Side-chain changes in an antibody Fv directed at head-closure protein

The site on head-closure protein poses a mixed chemical problem. Its strands and loops present aromatic rings, acidic and basic side chains, and backbone groups available for hydrogen bonding. A binder has to cover the nonpolar surfaces while giving a partner to each polar group it takes out of water.

Target sequence: MAVKQYPYKLKALIHSEGYFDQSTAEWTGGTSEWVDFGFCRDEGSTSKKQTEDGEFYIQTSVIYAPKSIKNIDKGTKVQVWDGDALRLEGNVVNFVKDQLHARIWL

Starting Fv: VH: QVQLVQSGAEVKKPGASVKVSCKASGYTLTDYITNWVRQATGQGLEWMGGMYPSIGLKGYAQKFQGRVTMTTNTAISTAYMELSSLRSEDTAVYYCVRQDVYDDDDYDINRFDPWGQGTLVTVSS VL: QSVLTQPPSASGTPGQRVTISCSGSSSFISDSYVSWYQQLPGTAPKLLIYSNNKRPSGVPDRFSGSKSGTSASLAIGGLQSEDEADYYCAASPIGRFLGLVFGGGTRLTVL

Predicted structure:
Amino acid sequence: MAVKQYPYKLKALIHSEGYFDQSTAEWTGGTSEWVDFGFCRDEGSTSKKQTEDGEFYIQTSVIYAPKSIKNIDKGTKVQVWDGDALRLEGNVVNFVKDQLHARIWL
Amino acid sequence: QVQLVQSGAEVKKPGASVKVSCKASGYTLTDYITNWVRQATGQGLEWMGGMYPSIGLKGYAQKFQGRVTMTTNTAISTAYMELSSLRSEDTAVYYCVRQDVYDDDDYDINRFDPWGQGTLVTVSS
Amino acid sequence: QSVLTQPPSASGTPGQRVTISCSGSSSFISDSYVSWYQQLPGTAPKLLIYSNNKRPSGVPDRFSGSKSGTSASLAIGGLQSEDEADYYCAASPIGRFLGLVFGGGTRLTVL
């Protein structure tokens, strides 16, 4: 069985057709929809931090997708699905396209 | 060069509608958000709404709910804002402005330029 | 009635540094991208600062922006007579593509 590069599905929660109240800076109305952003692969990431008391580790999630993926705004809620199984949910912290991949940090 | 050129000044009576055009050149209109901002004489800037055609996104300021419609004609690289049921307080200069939300080198980009030259709409009886 | 408050006026003399504030309610400023615009009489606004502190090409580095807590600031160093204009802050919520609020504007006089 061959390993797929992007075996999972990426969805993002998009708000559309709402109204913005400039006196409160709040959105009202409209709909929130989980929009299919194509195939992806999520992986855990561990980075090392140094402090005066020693070292500790921070775990983060990174999602890889094809470069053709539509841009995803910072703070957008996303989900990664394996069929009907939810693998990961979080809010986008960073989104980078390089020559090979789009990478999405949570 | 990247620029936005708007339609000319208009004079309208109360109750009428106005449709202002904004022709984009030097970039692909659907790849960016187009916003509309107005400014009454001697007053501040006021956001009216915007749209992001490539993902089908529209949003309007609540103040204009039911009166404003924003559309595009991608074949001629032109965005439109239509405001109906005009009142004297709608007398203002109307600007379109491009919003860039992506850069390969800078994901935190949220950049509003260029601006159109403005379209004066005068509503008088 | 804007959620963003700017002083209505500011002044300085040539060569001085002037700071224009932009205050928001609660966490709005901290949860938004802030931008600044210069408007000369009879002209469209011109972008000075985007994404809190970034300058587009062609804007002199004597213009700088910063953001802290519920407040943002535009600093103009080496003040020149041509800097006499109206200045607007604006904020757009992070996590949404759309939505923009302008401050009331600050008229800068160069004495």
């Amino acid at each position: 069985m061959a390993v797929k590069q992007y075996p999972y599905k990426l969805k993002a929660l998009i708000h559309s057709e709402g109204y913005f109240d400039q006196s409160t800076a709040e959105w009202t109305g409209g709909t929130s929809e989980w929009v299919d952003f194509g195939f992806c692969r999520d992986e855990g990431s561990t980075s090392k931090k140094q402090t005066e008391d020693g070292e500790f580790y921070i775990q983060t999630s990174v999602i890889y997708a094809p470069k053709s993926i539509k841009n995803i705004d910072k703070g957008t809620k996303v989900q990664v699905w394996d069929g009907d199984a939810l693998r990961l949910e979080g809010n986008v912290v960073n989104f980078v396209k390089d020559q090979l991949h789009a990478r999405i940090w949570l | 060069q990247v620029q936005l050129v708007q339609s000319g000044a208009e004079v309208k009576k109360p109750g009428a509608s106005v449709k202002v055009s904004c022709k984009a050149s030097g970039y692909t209109l659907t790849d960016y958000i187009t916003n509309w901002v107005r400014q009454a004489t001697g007053q501040g800037l006021e956001w009216m709404g915007g749209m992001y055609p490539s993902i089908g996104l529209k949003g309007y300021a609540q103040k204009f709910q039911g009166r404003v419609t924003m559309t595009t004609n991608t074949a001629i690289s032109t965005a439109y804002m239509e405001l109906s049921s005009l009142r004297s307080e709608d007398t203002a200069v109307y600007y379109c402005v491009r919003q860039d939300v992506y850069d390969d080198d800078d994901y935190d980009i949220n950049r509003f330029d260029p601006w159109g030259q403005g379209t004066l709409v005068t509503v008088s009886s | 009635q804007s959620v963003l408050t700017q002083p209505p006026s500011a002044s300085g003399t040539p060569g001085q540094r002037v700071t224009i504030s932009c205050s928001g309610s609660s966490s709005f400023i901290s949860d938004s991208y802030v931008s600044w615009y210069q408007q000369l009489p009879g002209t469209a606004p011109k972008l000075l600062i985007y994404s809190n502190n970034k300058r587009p090409s062609g804007v002199p580095d004597r213009f700088s922006g910063s953001k802290s807590g519920t407040s943002a600031s535009l600093a103009i160093g080496g003040l020149q007579s041509e800097d006499e204009a109206d200045y607007y802050c604006a904020a757009s919520p992070i996590g949404r593509f759309l939505g923009l609020v302008f401050g009331g504007g600050t008229r800068l006089t160069v004495l």

All structures and binding effects described here are computed, and none has been measured. Residues are numbered sequentially along each chain, not by an antibody numbering scheme. Each round is built on and compared with the baseline, the best design up to that point.

Round 1. Two light-chain changes are made together, Y33D in CDR-L1 and L98V in CDR-L3. Tyr33 only grazes the target's Lys74, while Leu98 rests against the target's Trp27. Predicted affinity falls, and the starting design remains the baseline. The variant has no reliable pose. The shorter valine may cover the indole ring less well, but its effect cannot be separated from that of the aspartate.

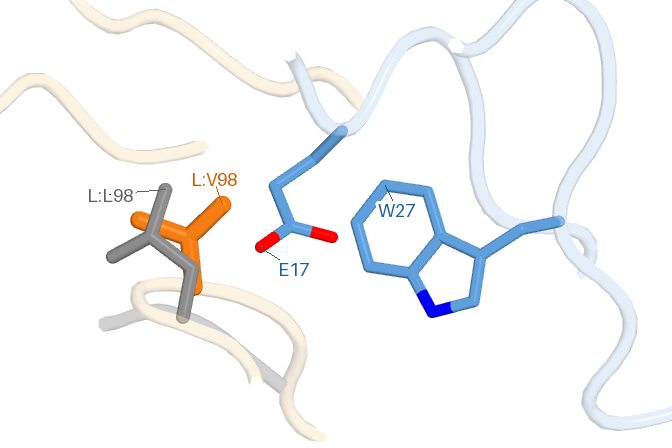
Light-chain L98V near target Glu17 and Trp27, with the old side chain gray, the new one orange and target residues blue. Throughout, dashed lines are the polar contacts of just the one model drawn; the text follows the consensus of the predictions, so the two can differ.

Round 2. Light-chain R96V replaces a CDR-L3 arginine that lies against the target's His15 and Trp27. The modelled interface deteriorates, so the change is dropped. No dependable pose emerges. Arginine's long chain and flat guanidinium suit aromatic rings, and in this baseline valine probably cannot reach them.

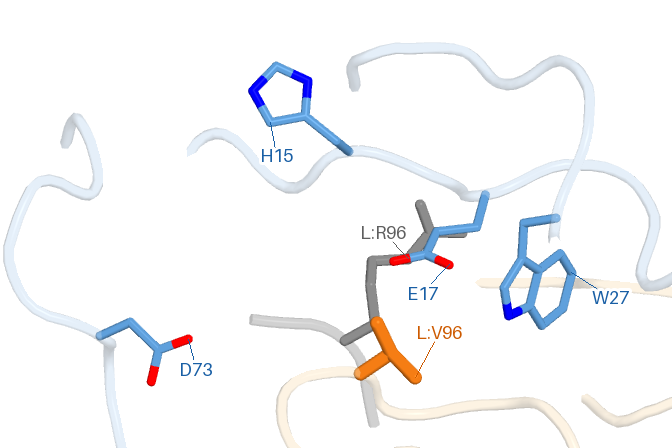
Light-chain R96V with target His15, Glu17, Trp27 and Asp73.

Round 3. In CDR-L1, light-chain Phe28 contacts the target's Ala25, and the change is F28E. Predicted affinity falls and the phenylalanine stays. The variant's placement is uncertain, but a methyl group offers a carboxylate nothing in return for lost hydration, which may explain the result.

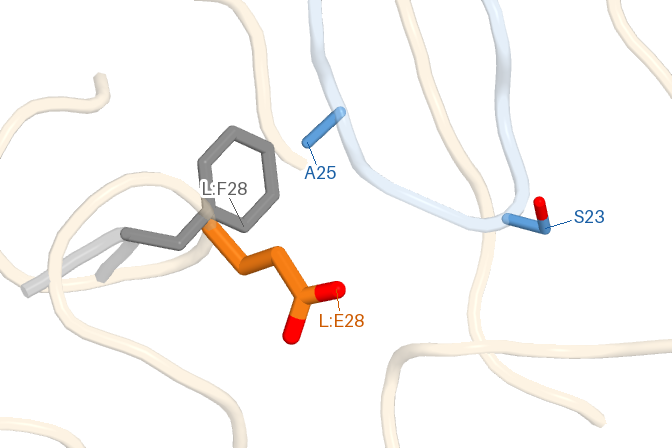
Light-chain F28E near target Ser23 and Ala25, with the variant laid onto the earlier design's pose.

Round 4. Light-chain R96Q revisits the arginine that meets the target's His15 and Trp27. The modelled interface deteriorates, leaving the baseline as it was. Without a trustworthy pose, the cause can only be inferred: glutamine, like valine, lacks the reach and charge that seem useful in the starting arrangement.

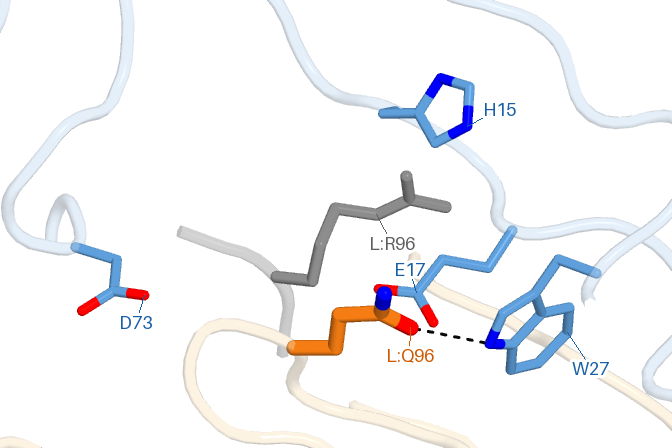
Light-chain R96Q with target His15, Glu17, Trp27 and Asp73.

Round 5. Heavy-chain Y102D alters a CDR-H3 tyrosine that packs against the target's Asn71, Phe95 and Lys97. Predicted affinity rises, and this variant becomes the baseline. Asp102 forms a salt bridge with the target's Lys97, hydrogen-bonds to the backbone of its Asn71, and touches both that residue and its Lys70. Heavy-chain Asp104 also gains a salt bridge to Lys97. Pairing charges on this lysine-rich face apparently outweighs the lost aromatic contact.

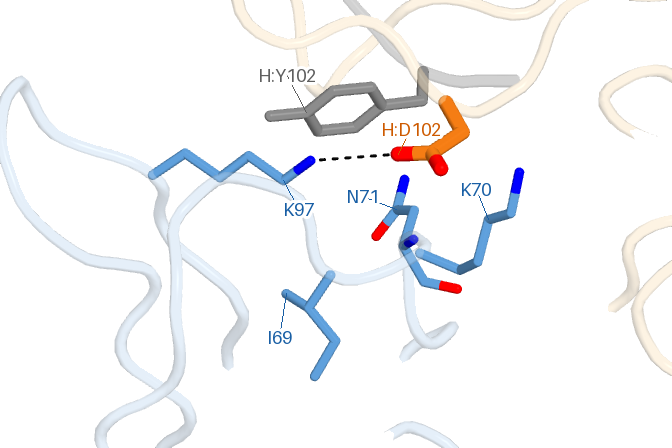
Heavy-chain Y102D with target Ile69, Lys70, Asn71 and Lys97, with the old binder laid onto the new pose.

Round 6. The heavy chain receives D31G in CDR-H1 and K58R in CDR-H2. Asp31 forms a salt bridge with the target's Lys70. Lys58 lies along the target's Glu17 and uses its backbone to hydrogen-bond with that residue and the neighbouring Ser16. Predicted affinity falls, and neither change is kept. The pose is unresolved. Glycine cannot make the salt bridge, a plausible cost, although the bulkier arginine could also be responsible.

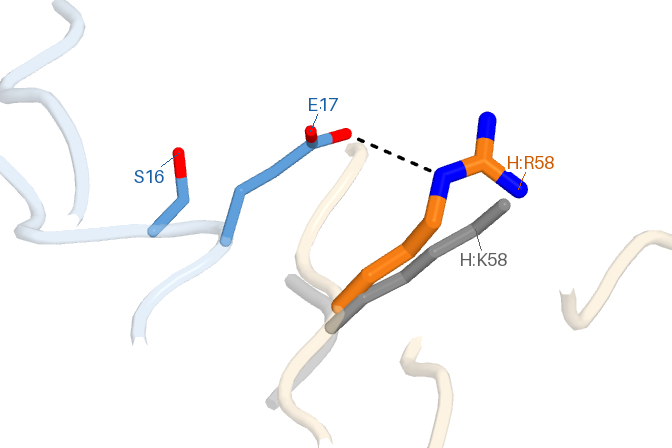
Heavy-chain K58R beside target Ser16 and Glu17.

Round 7. Light-chain L98F puts a ring in place of the leucine that contacts the target's Trp27. The modelled interface deteriorates sharply, and leucine is retained. No convincing pose is found. Two aromatic rings can pack well, but the space here may not admit a larger, more rigid side chain. With the less conclusive valine result, this suggests a close fit to leucine.

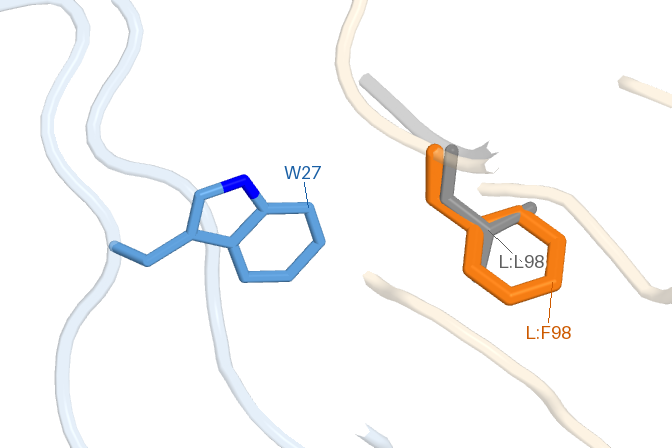
Light-chain L98F beside target Trp27.

Round 8. Heavy-chain Gly56, in CDR-H2, makes a backbone hydrogen bond to the target's Ser16, and the change is G56S. Predicted affinity falls steeply, so the baseline stands. The variant cannot be placed with confidence. Serine has the same backbone bonding groups, which suggests that the loop needs either glycine's unusual torsion angles or its lack of a side chain.

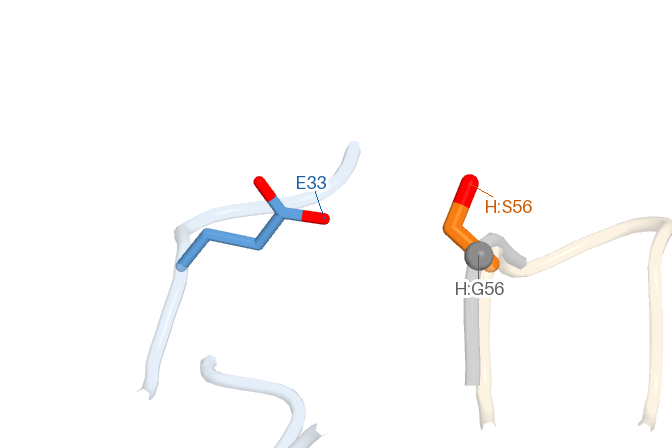
Heavy-chain G56S near target Glu33.

Round 9. Heavy-chain Y107D changes another CDR-H3 tyrosine. In the baseline, Tyr107 packs against the target's Val96 and Lys97, hydrogen-bonds to the backbone of that lysine, and bonds through its own backbone to the target's Asn71. The result is a large fall in predicted affinity, and the change is discarded. No reliable pose is available, but aspartate is probably too short and polar to replace the ring and its hydroxyl. The substitution favored at position 102 does not transfer to this position.

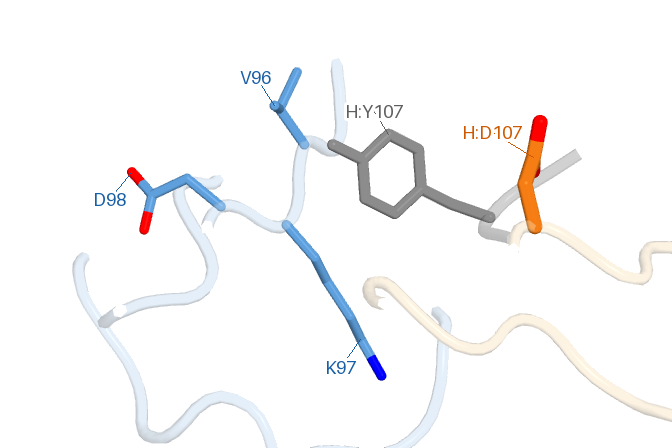
Heavy-chain Y107D with target Val96, Lys97 and Asp98, with the variant laid onto the earlier design's pose.

Round 10. Heavy-chain I55V trims one methylene from a CDR-H2 residue that contacts the target's Val35 and Phe37. The modelled interface deteriorates and isoleucine stays. Although the pose is uncertain, less complete coverage of this hydrophobic patch is a reasonable explanation.

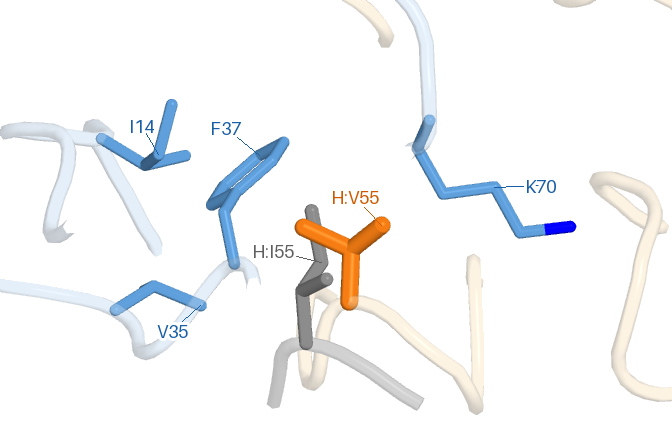
Heavy-chain I55V with target Ile14, Val35, Phe37 and Lys70.

Round 11. Light-chain G95N adds a side chain where CDR-L3 only brushes the target's Asp73 and Lys74. Predicted affinity falls, and the baseline keeps its glycine. Asn95 makes no more contact than glycine did, and light-chain Arg96 loses a backbone hydrogen bond to the target's Asp73. The change may shift the loop without contributing anything in exchange.

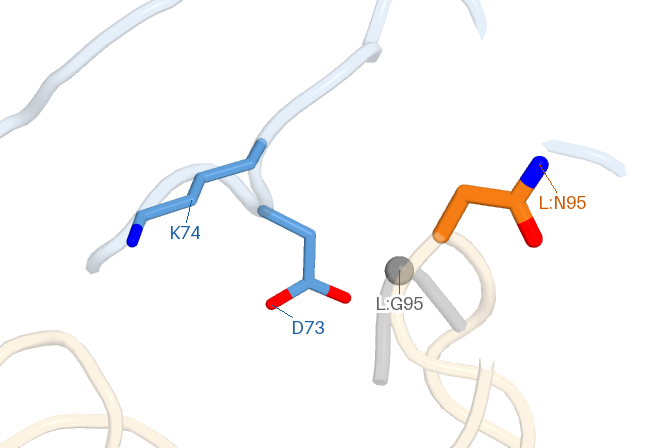
Light-chain G95N beside target Asp73 and Lys74.

Round 12. Light-chain F97S replaces a CDR-L3 phenylalanine that lies against the target's Asp73 and hydrogen-bonds to it through the backbone. The modelled interface improves, and the change enters the baseline. Ser97 keeps that bond and adds one from its side chain, a hydroxyl presumably suiting the carboxylate better than a nonpolar ring does. Light-chain Gly95 gains a backbone bond to the target's Lys74, heavy-chain Lys58 a salt bridge to its Glu17, and heavy-chain Ser54 a contact with its Lys70. Meanwhile, heavy-chain Trp47 stops packing against the target's Trp27, and heavy-chain Asp102 against its Lys70 and Asn71.

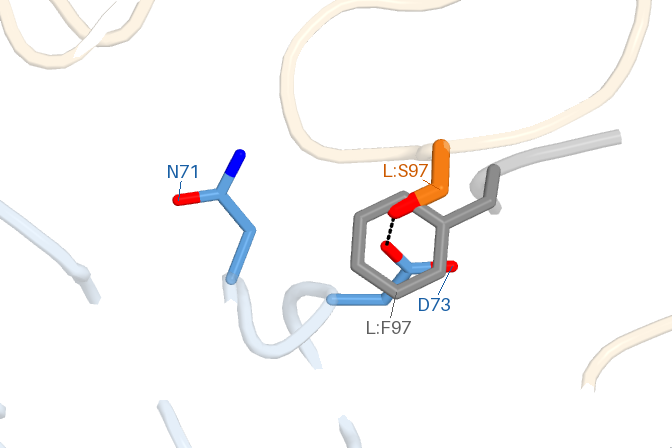
Light-chain F97S with target Asn71 and Asp73.

Round 13. Heavy-chain Ser54, the CDR-H2 residue now touching the target's Lys70, undergoes the change S54K. Predicted affinity falls markedly, and serine is kept. The pose is unresolved, but a long cationic side chain beside another lysine would be expected to bring both crowding and repulsion.

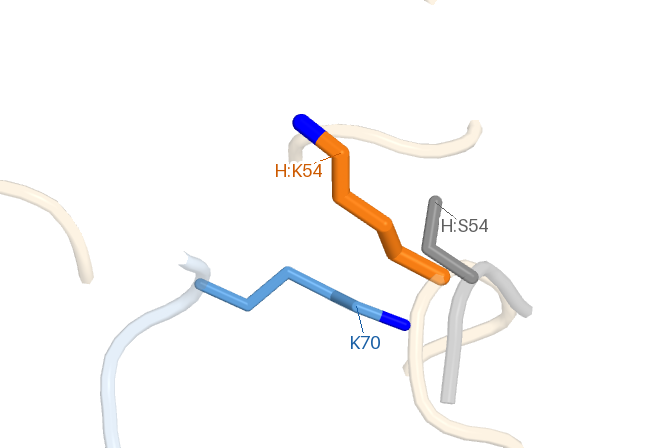
Heavy-chain S54K beside target Lys70.

Round 14. Light-chain G99P alters a CDR-L3 glycine that makes only marginal contact with the target's Phe20 and Trp27. Predicted affinity rises, giving a new baseline. Pro99 packs against both rings, so it probably fills nonpolar space and may also stiffen the loop. Heavy-chain Tyr52 and light-chain Arg96 gain hydrogen bonds to the target backbone at Asn71 and Lys74, respectively. Heavy-chain Trp47 loses contact with the target's Phe20, and light-chain Leu100 loses its backbone bond to the target's Gln22.

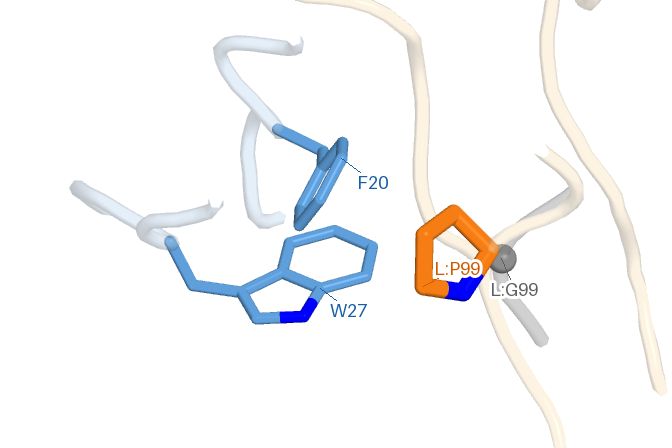
Light-chain G99P with target Phe20 and Trp27.

Round 15. Heavy-chain D103S changes a CDR-H3 aspartate that has no persistent contact with the target. Predicted affinity is essentially unchanged, and the baseline is retained. Ser103 hydrogen-bonds to the target's Asn71, touches its Phe95 and pairs backbone to backbone with its Lys97. These contacts do not explain the absence of a gain.

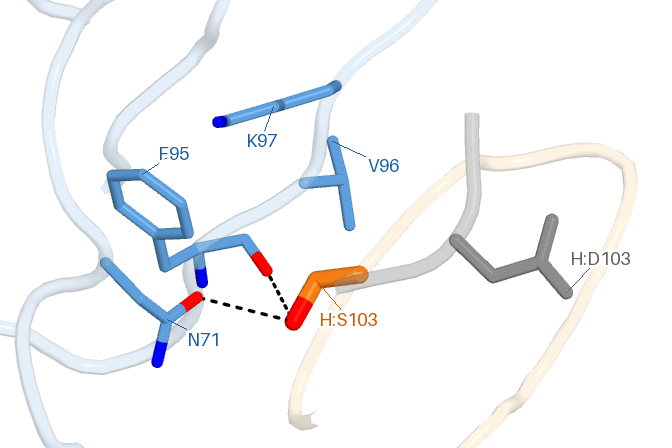
Heavy-chain D103S with target Asn71, Phe95, Val96 and Lys97, with the old binder laid onto the new pose.

Round 16. Heavy-chain D103Y is combined with light-chain R96Q. Asp103 has no steady target contact, and Arg96 now hydrogen-bonds to the backbone of the target's Lys74. The modelled interface improves, and both changes are carried forward. Tyr103 packs against the target's Asn71 and Phe95 and pairs with the backbone of its Lys97, while Gln96 preserves the bond to Lys74. Heavy-chain Val101 trades packing against the target's Asn71 for a backbone hydrogen bond, and heavy-chain Asp105 gains a salt bridge to its Arg103. Tyrosine may cover Phe95 better than serine does, and glutamine may be tolerated, unlike in round 4, because position 96 no longer rests on the target's His15 and Trp27. Neither change is tested alone on this baseline, so the credit cannot be assigned.

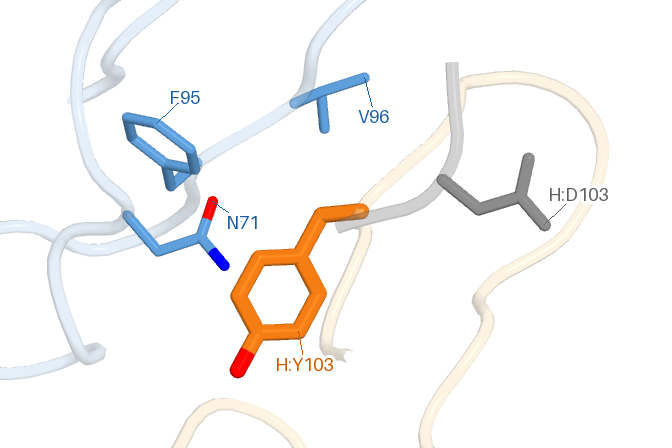
Heavy-chain D103Y with target Asn71, Phe95 and Val96, with the old binder laid onto the new pose.

The round 16 design is the best overall, with a confidently modelled interface and predicted affinity far above that of the start. It carries heavy-chain Y102D and D103Y and light-chain R96Q, F97S and G99P.

Final Fv: VH: QVQLVQSGAEVKKPGASVKVSCKASGYTLTDYITNWVRQATGQGLEWMGGMYPSIGLKGYAQKFQGRVTMTTNTAISTAYMELSSLRSEDTAVYYCVRQDVDYDDDYDINRFDPWGQGTLVTVSS VL: QSVLTQPPSASGTPGQRVTISCSGSSSFISDSYVSWYQQLPGTAPKLLIYSNNKRPSGVPDRFSGSKSGTSASLAIGGLQSEDEADYYCAASPIGQSLPLVFGGGTRLTVL

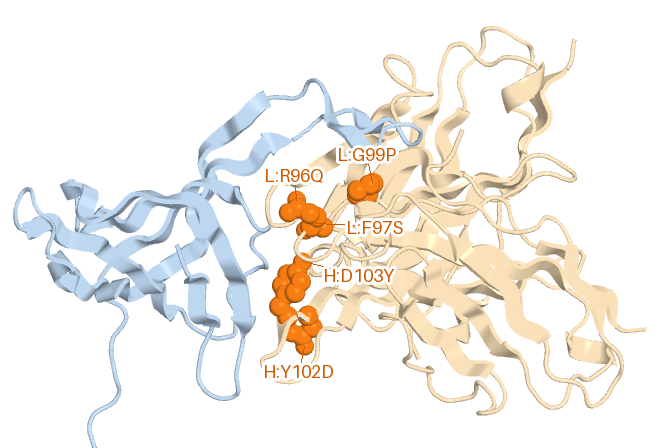
The final complex, with the target pale blue, the binder pale orange and side chains that differ from the start as orange spheres.

The predictions favor a binder that pairs with the target's backbone from Ser16 to Phe20, here through heavy-chain Gly56, Lys58, Tyr60 and Gln62, and covers its nonpolar patches with closely fitted side chains. Light-chain Leu98 and Pro99 serve the target's Trp27 and Phe20, light-chain Phe28 its Ala25, and heavy-chain Ile55 its Phe37. Heavy-chain Tyr103 covers the target's Phe95, although its separate value is untested.

Around the target's charges, the predictions favor a small hydrogen-bond donor at light-chain 97 for Asp73, and acids at heavy-chain 31 and 105 for Lys70 and Arg103. Heavy-chain Asp102 is favored over tyrosine and heavy-chain Tyr107 over aspartate when tested, though neither is a prominent contact in the final model. The predictions disfavor a lysine beside the target's Lys70, an acid against its Ala25, a shorter side chain at heavy-chain 55, a bulkier one at light-chain 98, and replacement of the glycines at heavy-chain 56 and light-chain 95.